# Editing a minibinder against a RelE/ParE family toxin

The target was a type II toxin-antitoxin system RelE/ParE family toxin from Polyangiaceae.

Target sequence: MTDVRFARRALGELERIEAWCQANATGLWSTFVAELAQAVRLLRAVPELGAEYQAGPAGVRRLLLEKTQFYVYYRYHPTKALVVILSIWSTRRRRSPSLR

Starting binder, 79 residues: MIKTAEELWERYKSGGISSEEAIKELKRLVREKAAKSKINDELEYFIRTAVRALEKGRPGLFAPALAIILEMLEEEEEQ

The two are predicted to dock like this:
Amino acid sequence: MTDVRFARRALGELERIEAWCQANATGLWSTFVAELAQAVRLLRAVPELGAEYQAGPAGVRRLLLEKTQFYVYYRYHPTKALVVILSIWSTRRRRSPSLR
Amino acid sequence: MIKTAEELWERYKSGGISSEEAIKELKRLVREKAAKSKINDELEYFIRTAVRALEKGRPGLFAPALAIILEMLEEEEEQ
């Protein structure tokens, strides 16, 4: 099994997503949370499931949360058996996240 | 008494229990699991994340961490 960790940026984005959902979108937060938990489960089993993100830094992949339309951007480190979730970002935003 | 991770999630999600109640029930479920098998480092990481989120009043971190933990507990039952 591959371990999954959240970068500090991704943790901050979760807080902002929750705040936005509470202000704007009844029910979206609970659906998002369920999709994110399922995504983590999938990445633990199949860390290369997400497509390579060609516009980003080397090694970055992304996985779409289909119901809520967020991308989970992550990097897989096979020698450490580790996935690091770098950013969680709505597909509806015009800008892409600034990743390293 | 909440007997499964799925039941805990449903009660928390519906608003039937508070985050503090959810953590108490989670700790009980994890103790039952620990009596049967080892707790892996990743499960411990997410438990610490959920506890810290509750202590610091960061609900946007608590719910995702809780959901991930409960998924992991269900996976281990399938093993």
């Amino acid at each position: 099994m591959t371990d999954v960790r959240f970068a500090r940026r991704a943790l901050g984005e979760l807080e902002r997503i929750e705040a936005w959902c509470q202000a704007n979108a009844t029910g979206l937060w609970s659906t998002f949370v369920a999709e994110l938990a399922q995504a983590v489960r999938l990445l633990r089993a199949v860390p290369e499931l997400g497509a390579e993100y060609q516009a980003g830094p080397a090694g970055v992949r992304r996985l779409l949360l289909e119901k809520t339309q967020f991308y989970v951007y992550y990097r897989y480190h096979p020698t450490k058996a580790l996935v690091v979730i770098l950013s969680i970002w709505s597909t509806r935003r015009r800008r892409s996240p600034s990743l390293r | 008494m909440i007997k499964t991770a799925e039941e805990l999630w449903e009660r928390y999600k519906s608003g039937g229990i508070s985050s503090e109640e959810a953590i108490k029930e989670l700790k009980r479920l994890v103790r039952e699991k620990a009596a049967k098998s080892k707790i892996n480092d990743e499960l411990e990481y997410f438990i610490r994340t959920a506890v810290r989120a509750l202590e610091k009043g960061r609900p946007g971190l608590f719910a995702p961490a809780l959901a991930i933990i409960l998924e992991m507990l269900e996976e281990e039952e399938e093993q």

All structures and binding outcomes here were predicted, and none was checked by experiment.

## E42D and G60K

E42D and G60K on the binder: predicted binding far down from the starting design. The mutant had no reliable pose. Glu42, in helix 3, had hydrogen-bonded to the target's Val4 backbone and paired with its Arg44, while Gly60, in helix 4, had grazed target Trp29. Shorter reach at 42 or crowding at 60 could have been responsible.

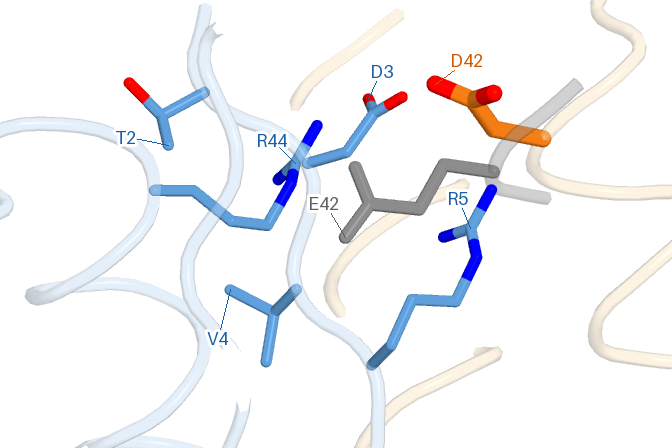
E42D overlaid on the earlier pose near target Asp3, Val4 and Arg44, with the old side chain gray, the new one orange and target residues blue. These views use one predicted model apiece and draw its polar contacts as dashes; only those that persist from model to model count as bonds in the text.

## M72Q

The model suggested that M72Q raised affinity above the starting design's. Both side chains, in helix 4, rested against target Arg44, but a polar amide probably suited that charged neighbor better. Binder Pro59 also gained contact with target Glu18. This became the best design so far.

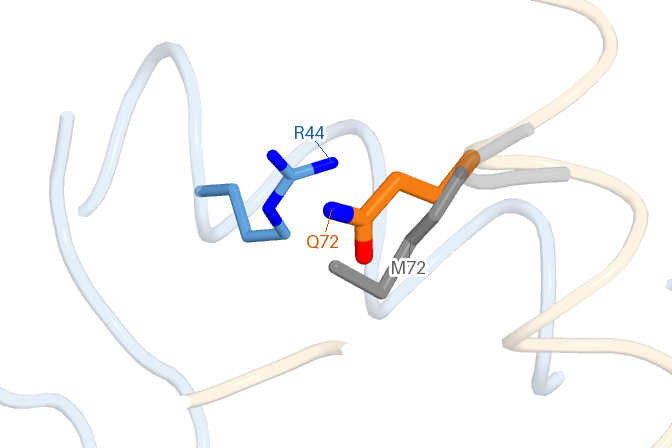
M72Q beside target Arg44.

## G60Y

With G60Y, the binder was predicted to hold the target much less firmly, and no dependable pose emerged. Gly60 had skimmed target Leu14, Glu15, Glu18 and Trp29, suggesting a gap too narrow for a ring. Gly60 stayed.

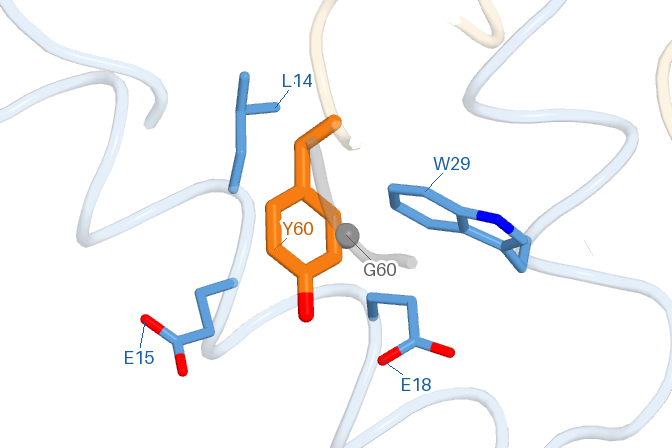
G60Y among target Leu14, Glu15, Glu18 and Trp29.

## K13L and P64D

K13L and P64D: computed binding far below the best design so far, with the placement uncertain. Lys13, in helix 1, had only brushed the target, but Pro64, in helix 4, had nestled against target Leu14, Trp29 and Val33. Putting a charge on that hydrophobic patch was the likelier cost.

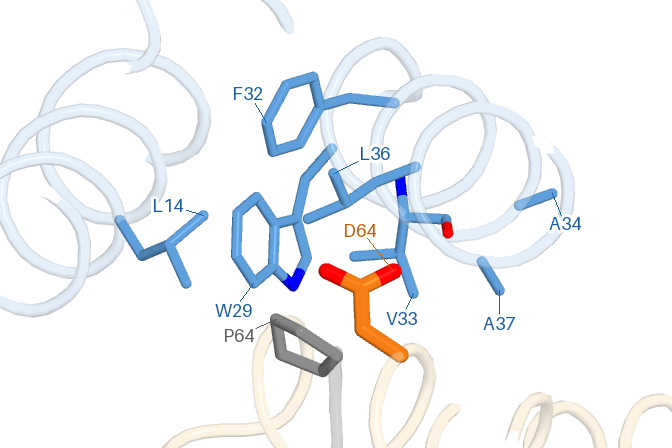
P64D overlaid on the earlier pose near target Leu14, Trp29 and Val33.

## A35K and E42N

The model put affinity higher with A35K and E42N, and both were kept. Position 35, in helix 2, made no lasting target contact either way. Asn42 gave up the salt bridge to target Arg44 but retained the hydrogen bond to Val4, and its neutral amide plausibly relieved repulsion from target Asp3. Binder Tyr45 gained a hydrogen bond to the target's Phe6 backbone, although binder Arg48 now lay near the like-charged target Arg5.

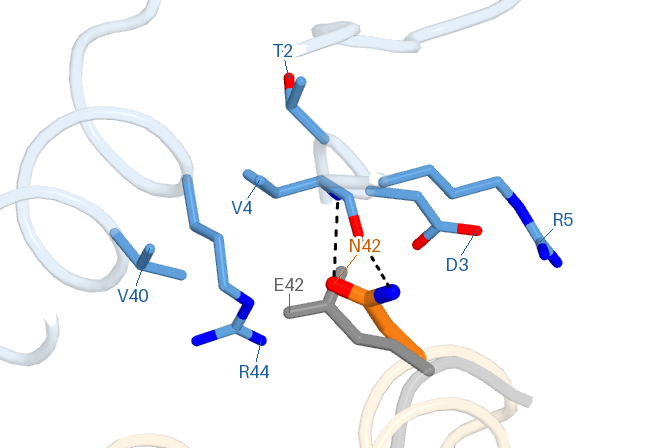
E42N near target Asp3, Val4 and Arg44.

## P59R and G60Q

With P59R and G60Q, the modelled hold was far weaker. At the start of helix 4, Arg59 lost proline's light touch on the target, while Gln60 pressed against target Glu15 and Glu18. The added contact may have reflected crowding, and losing proline may have loosened the helix's first turn.

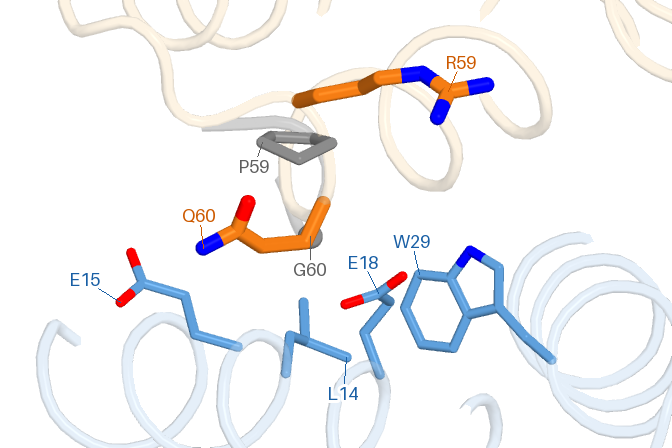
P59R and G60Q near target Glu15, Glu18 and Trp29.

## N42K and R58L

N42K and R58L: predicted binding sharply down, without a trustworthy pose. The edits replaced the amide that bonded to target Val4 and the loop arginine that formed a salt bridge with target Glu15. Either loss could have mattered.

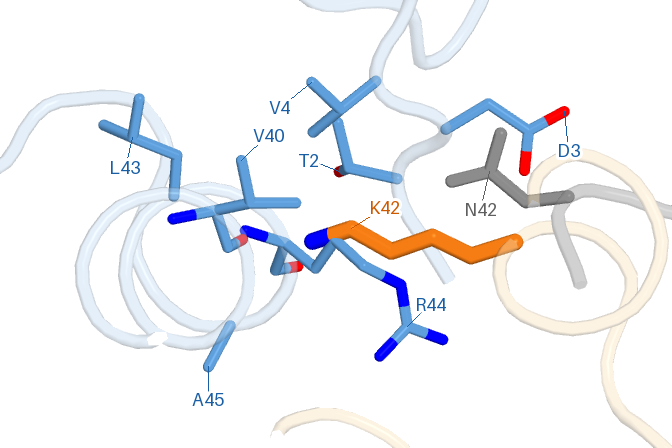
N42K overlaid on the earlier pose near target Asp3, Val4 and Arg44.

## Y45F and A67G

The model suggested that Y45F and A67G left affinity far lower, and it could not place the binder confidently. Phenylalanine lacked the hydroxyl that presumably bonded to the target's Phe6 backbone. Glycine may also have destabilized helix 4, where Ala67 had grazed target Val33 and Ala37.

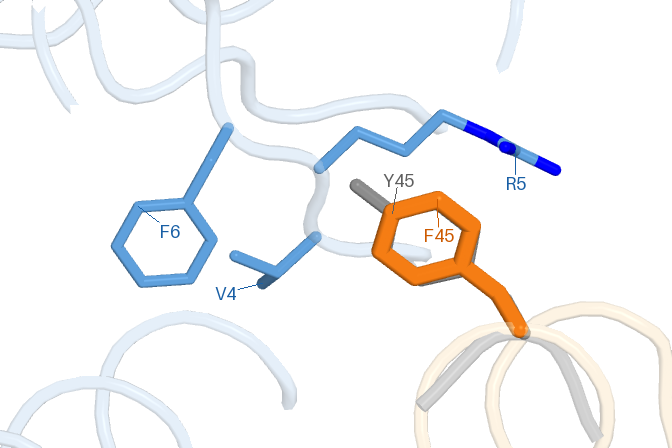
Y45F overlaid on the earlier pose beside target Arg5 and Phe6.

## N42D and Q72M

With N42D and Q72M, the binder was expected to grip much less firmly. Met72 still touched target Arg44, but undid an earlier gain. Asp42 formed salt bridges with target Arg5 and Arg44, yet placed a negative charge beside target Asp3. The hydrogen bonds from binder positions 42 and 45 to the target backbone both vanished, and the new charge pairs apparently could not compensate.

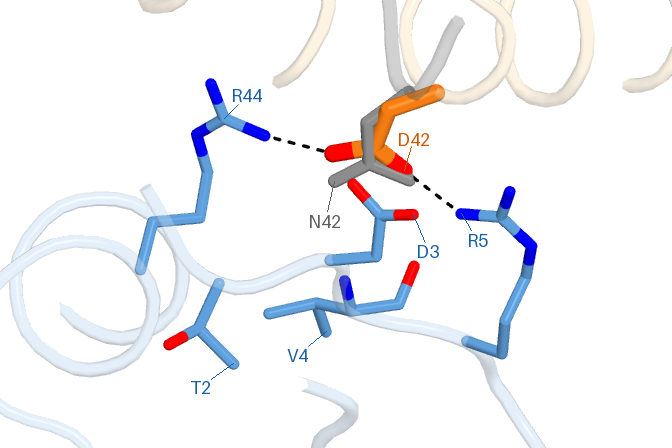
N42D among target Asp3, Val4, Arg5 and Arg44.

## F46L and G60H

F46L and G60H: computed binding far down, with no convincing pose. Phe46, in helix 3, had lain against target Val4 and Phe6. Leucine offered less surface there, and histidine probably crowded position 60.

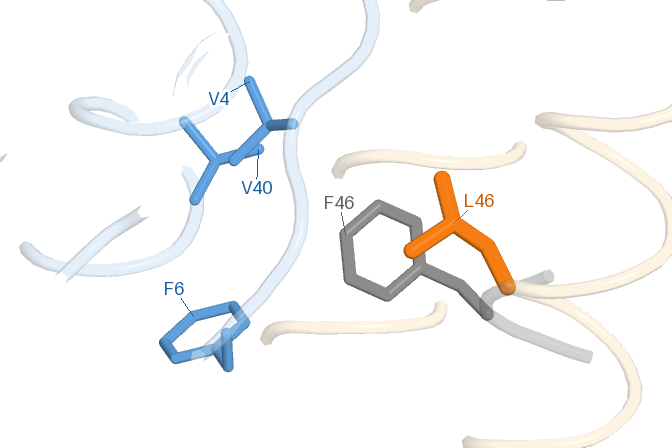
F46L overlaid on the earlier pose near target Val4, Phe6 and Val40.

## I68W and E75D

The model left affinity far lower after I68W and E75D and found no reliable pose. In helix 4, Ile68 had fitted among target Phe6, Ala37 and Val40, a space tryptophan may have overfilled. Aspartate also had less reach toward target Arg41, which Glu75 had touched.

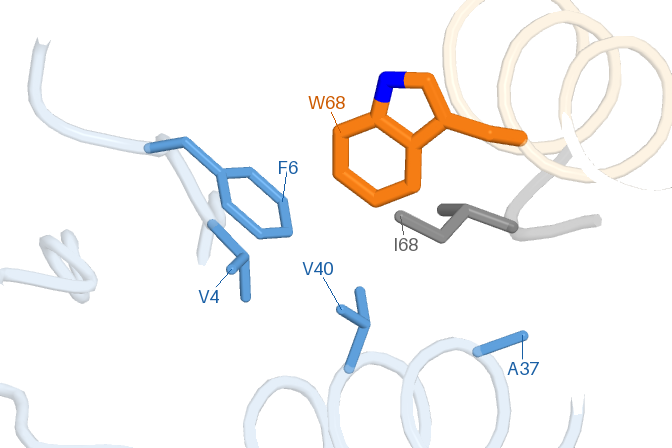
I68W among target Phe6, Ala37 and Val40.

## F46M

With F46M, the predicted hold was much weaker. Methionine kept no stable target contact where the ring had met target Val4 and Phe6. This lone edit suggested that the site needed phenylalanine's broad, rigid shape as well as its hydrophobicity.

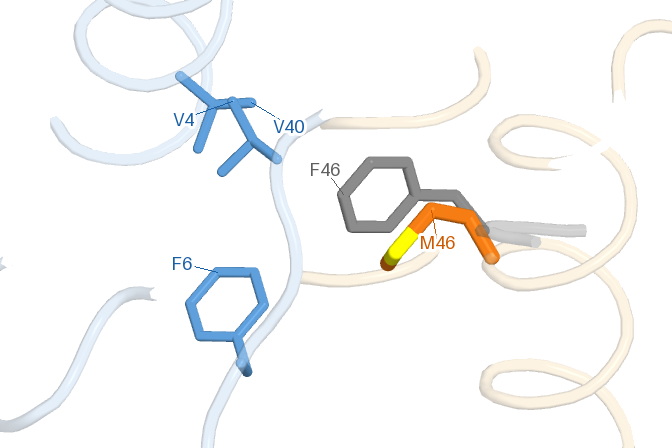
F46M near target Val4, Phe6 and Val40.

## N40S, Y45R and P64E

N40S, Y45R and P64E: modelled binding steeply down, with the pose unresolved. Loop residue Asn40 had been peripheral. Arg45 brought positive charge to a position beside target Arg5, and Glu64 brought an acid to the hydrophobic patch around target Trp29. Either was a plausible cause.

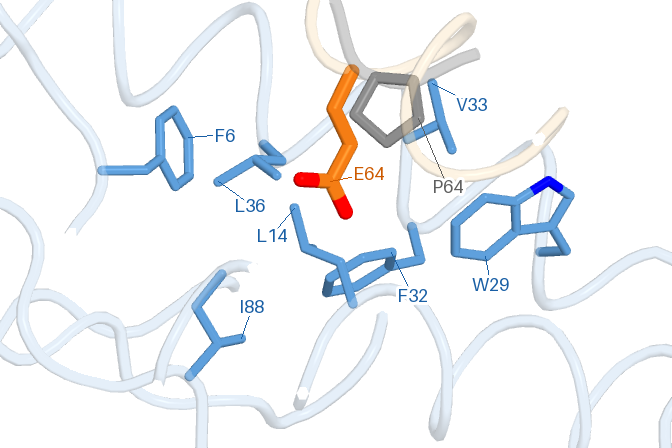
P64E overlaid on the earlier pose near target Leu14, Trp29 and Val33.

## N42L and G60K

The model suggested that N42L and G60K greatly lowered affinity, and it settled on no dependable pose. Leucine's side chain could not hydrogen-bond to target Val4, and lysine again put bulk at position 60.

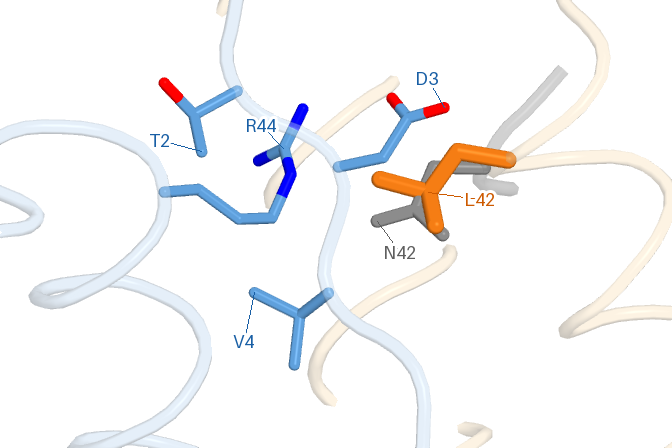
N42L overlaid on the earlier pose near target Asp3, Val4 and Arg44.

## E71L and E75I

With E71L and E75I, the binder was predicted to hold more firmly, and both edits were carried forward. In helix 4, Leu71 still met target Ala37 and Arg41, though without glutamate's salt bridge, and Ile75 still met Arg41. Binder Gln72 lost contact with target Arg44. The nonpolar pair may have covered Ala37 and the hydrocarbon stem of Arg41 better.

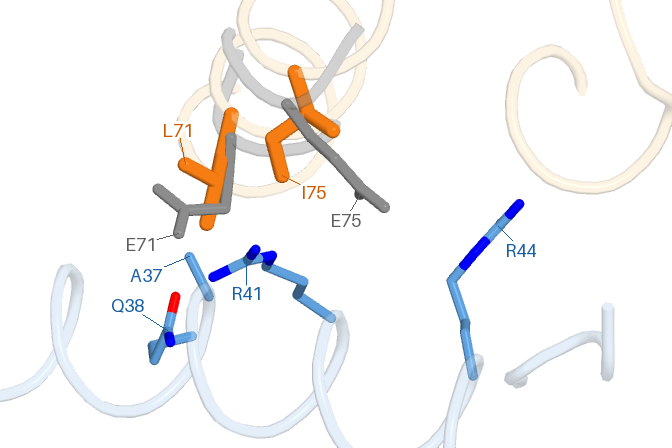
E71L and E75I near target Ala37 and Arg41.

## T49L, R58K and P64V

T49L, R58K and P64V: predicted binding far below the best design so far. Leu49, in helix 3, reached target Leu11, but Lys58 touched target Glu15 without the salt bridge. Val64 traded target Val33 for Leu36, and binder Leu61 lost target Leu14 and Glu15. This end of the interface seemed to have shifted, though no single edit could be blamed.

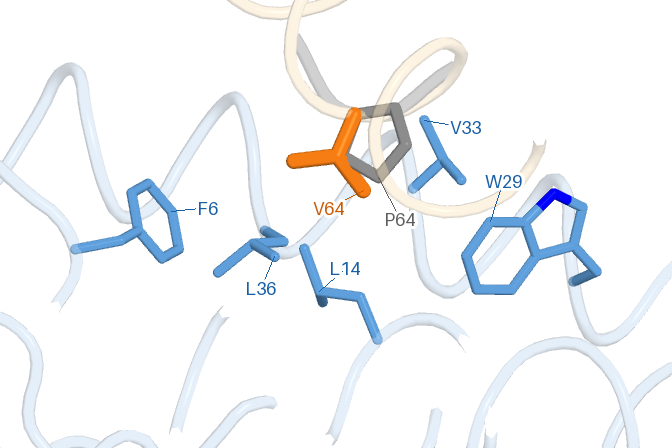
P64V among target Leu14, Trp29, Val33 and Leu36.

## Y45W and R48N

The model put affinity lower with Y45W and R48N, though the drop was not drastic. Asn48, in helix 3, removed a like charge near target Arg5. Trp45 lay against target Arg5 and Phe6 but lost the backbone hydrogen bond, and binder Phe46 lost target Val40. Those losses probably outweighed the electrostatic relief.

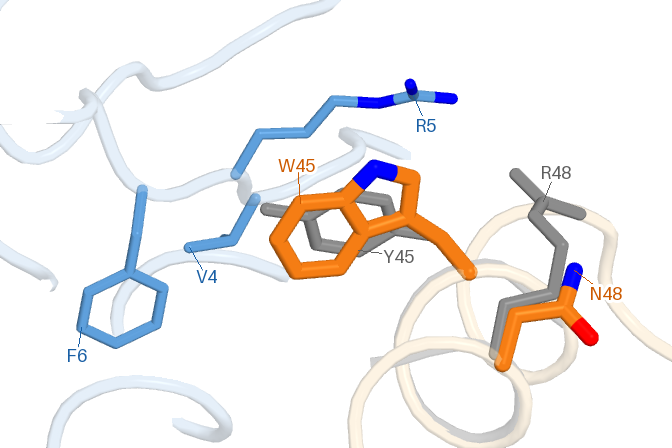
Y45W and R48N beside target Arg5 and Phe6.

## N40Y and R58M

With N40Y and R58M, the computed hold was far weaker and the pose uncertain. Tyrosine added bulk where Asn40 had only brushed target Arg44, and methionine could not pair electrostatically with target Glu15. Their effects could not be separated.

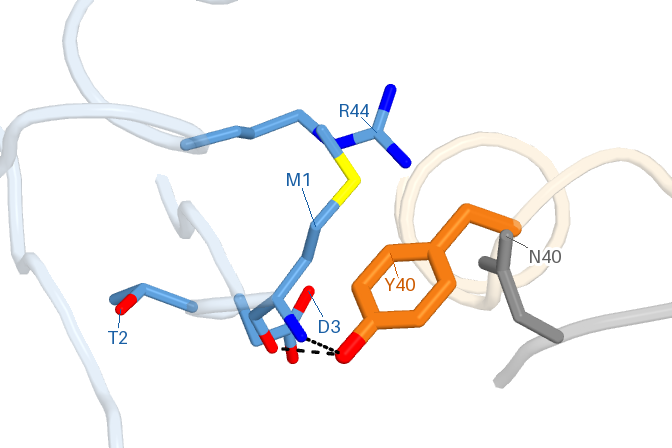
N40Y near target Asp3 and Arg44.

## N40S, E44K and L61V

N40S, E44K and L61V: predicted binding up, and all three were kept. Neither Ser40 nor Lys44, in helix 3, made lasting target contact. In helix 4, Val61 retained target Leu11 and Glu15 but lost Leu14. The backbones of binder Gly60 and Val61 now hydrogen-bonded to Glu15, while binder Arg58 lost its salt bridge. The smaller valine may have let the helix's exposed amides approach that acid, but it was not tested alone.

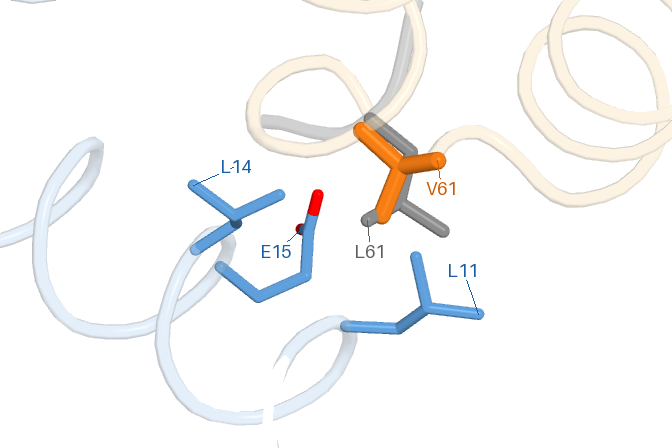
L61V near target Leu11, Leu14 and Glu15.

## The final design

This last mutant was the best overall, carrying A35K, N40S, E42N, E44K, L61V, E71L, Q at 72 from M72Q, and E75I. It was predicted to bind far better than the start, with a confidently modelled interface in which binder Asn42 and Gln72 both hydrogen-bonded to target Arg44.

Final sequence: MIKTAEELWERYKSGGISSEEAIKELKRLVREKAKKSKISDNLKYFIRTAVRALEKGRPGVFAPALAIILLQLEIEEEQ

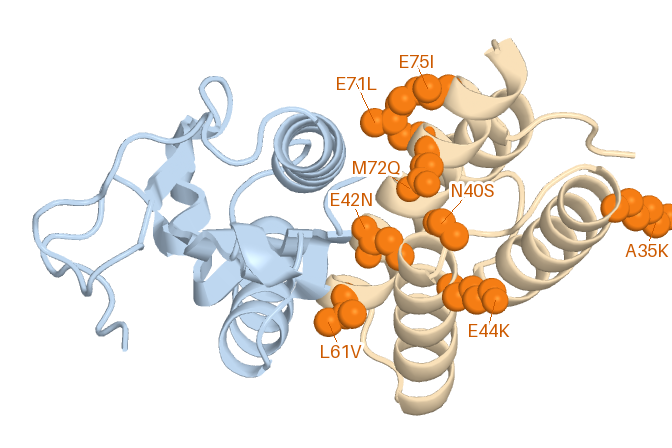
The final complex, with the target pale blue, the binder pale orange and side chains that differ from the start as orange spheres.

## What the target wanted

Along the target's strand from Asp3 to Phe6, the predictions favored backbone hydrogen bonds from a neutral Asn42 and from Tyr45, with the Phe46 ring alongside. On the target's hydrophobic helical face, they favored compact nonpolar binder residues: Val61 at Leu11, Pro64 at Trp29 and Val33, and Ile68 at Phe6, Ala37 and Val40. Target Arg41 suited nonpolar side chains at binder positions 71 and 75, whereas target Arg44 suited glutamine at 72. Near target Glu15, the favored binder kept Gly60 and Arg58, although the latter's salt bridge was dispensable.

The clearest things to avoid, each shown by a lone edit, were bulk at binder position 60 and loss of the ring at 46. Combined edits also argued against acids at 64, aspartate at 42, tryptophan at 68 and replacing Tyr45 or Arg58. Overall, the predictions favored close fit and backbone hydrogen bonds over extra salt bridges.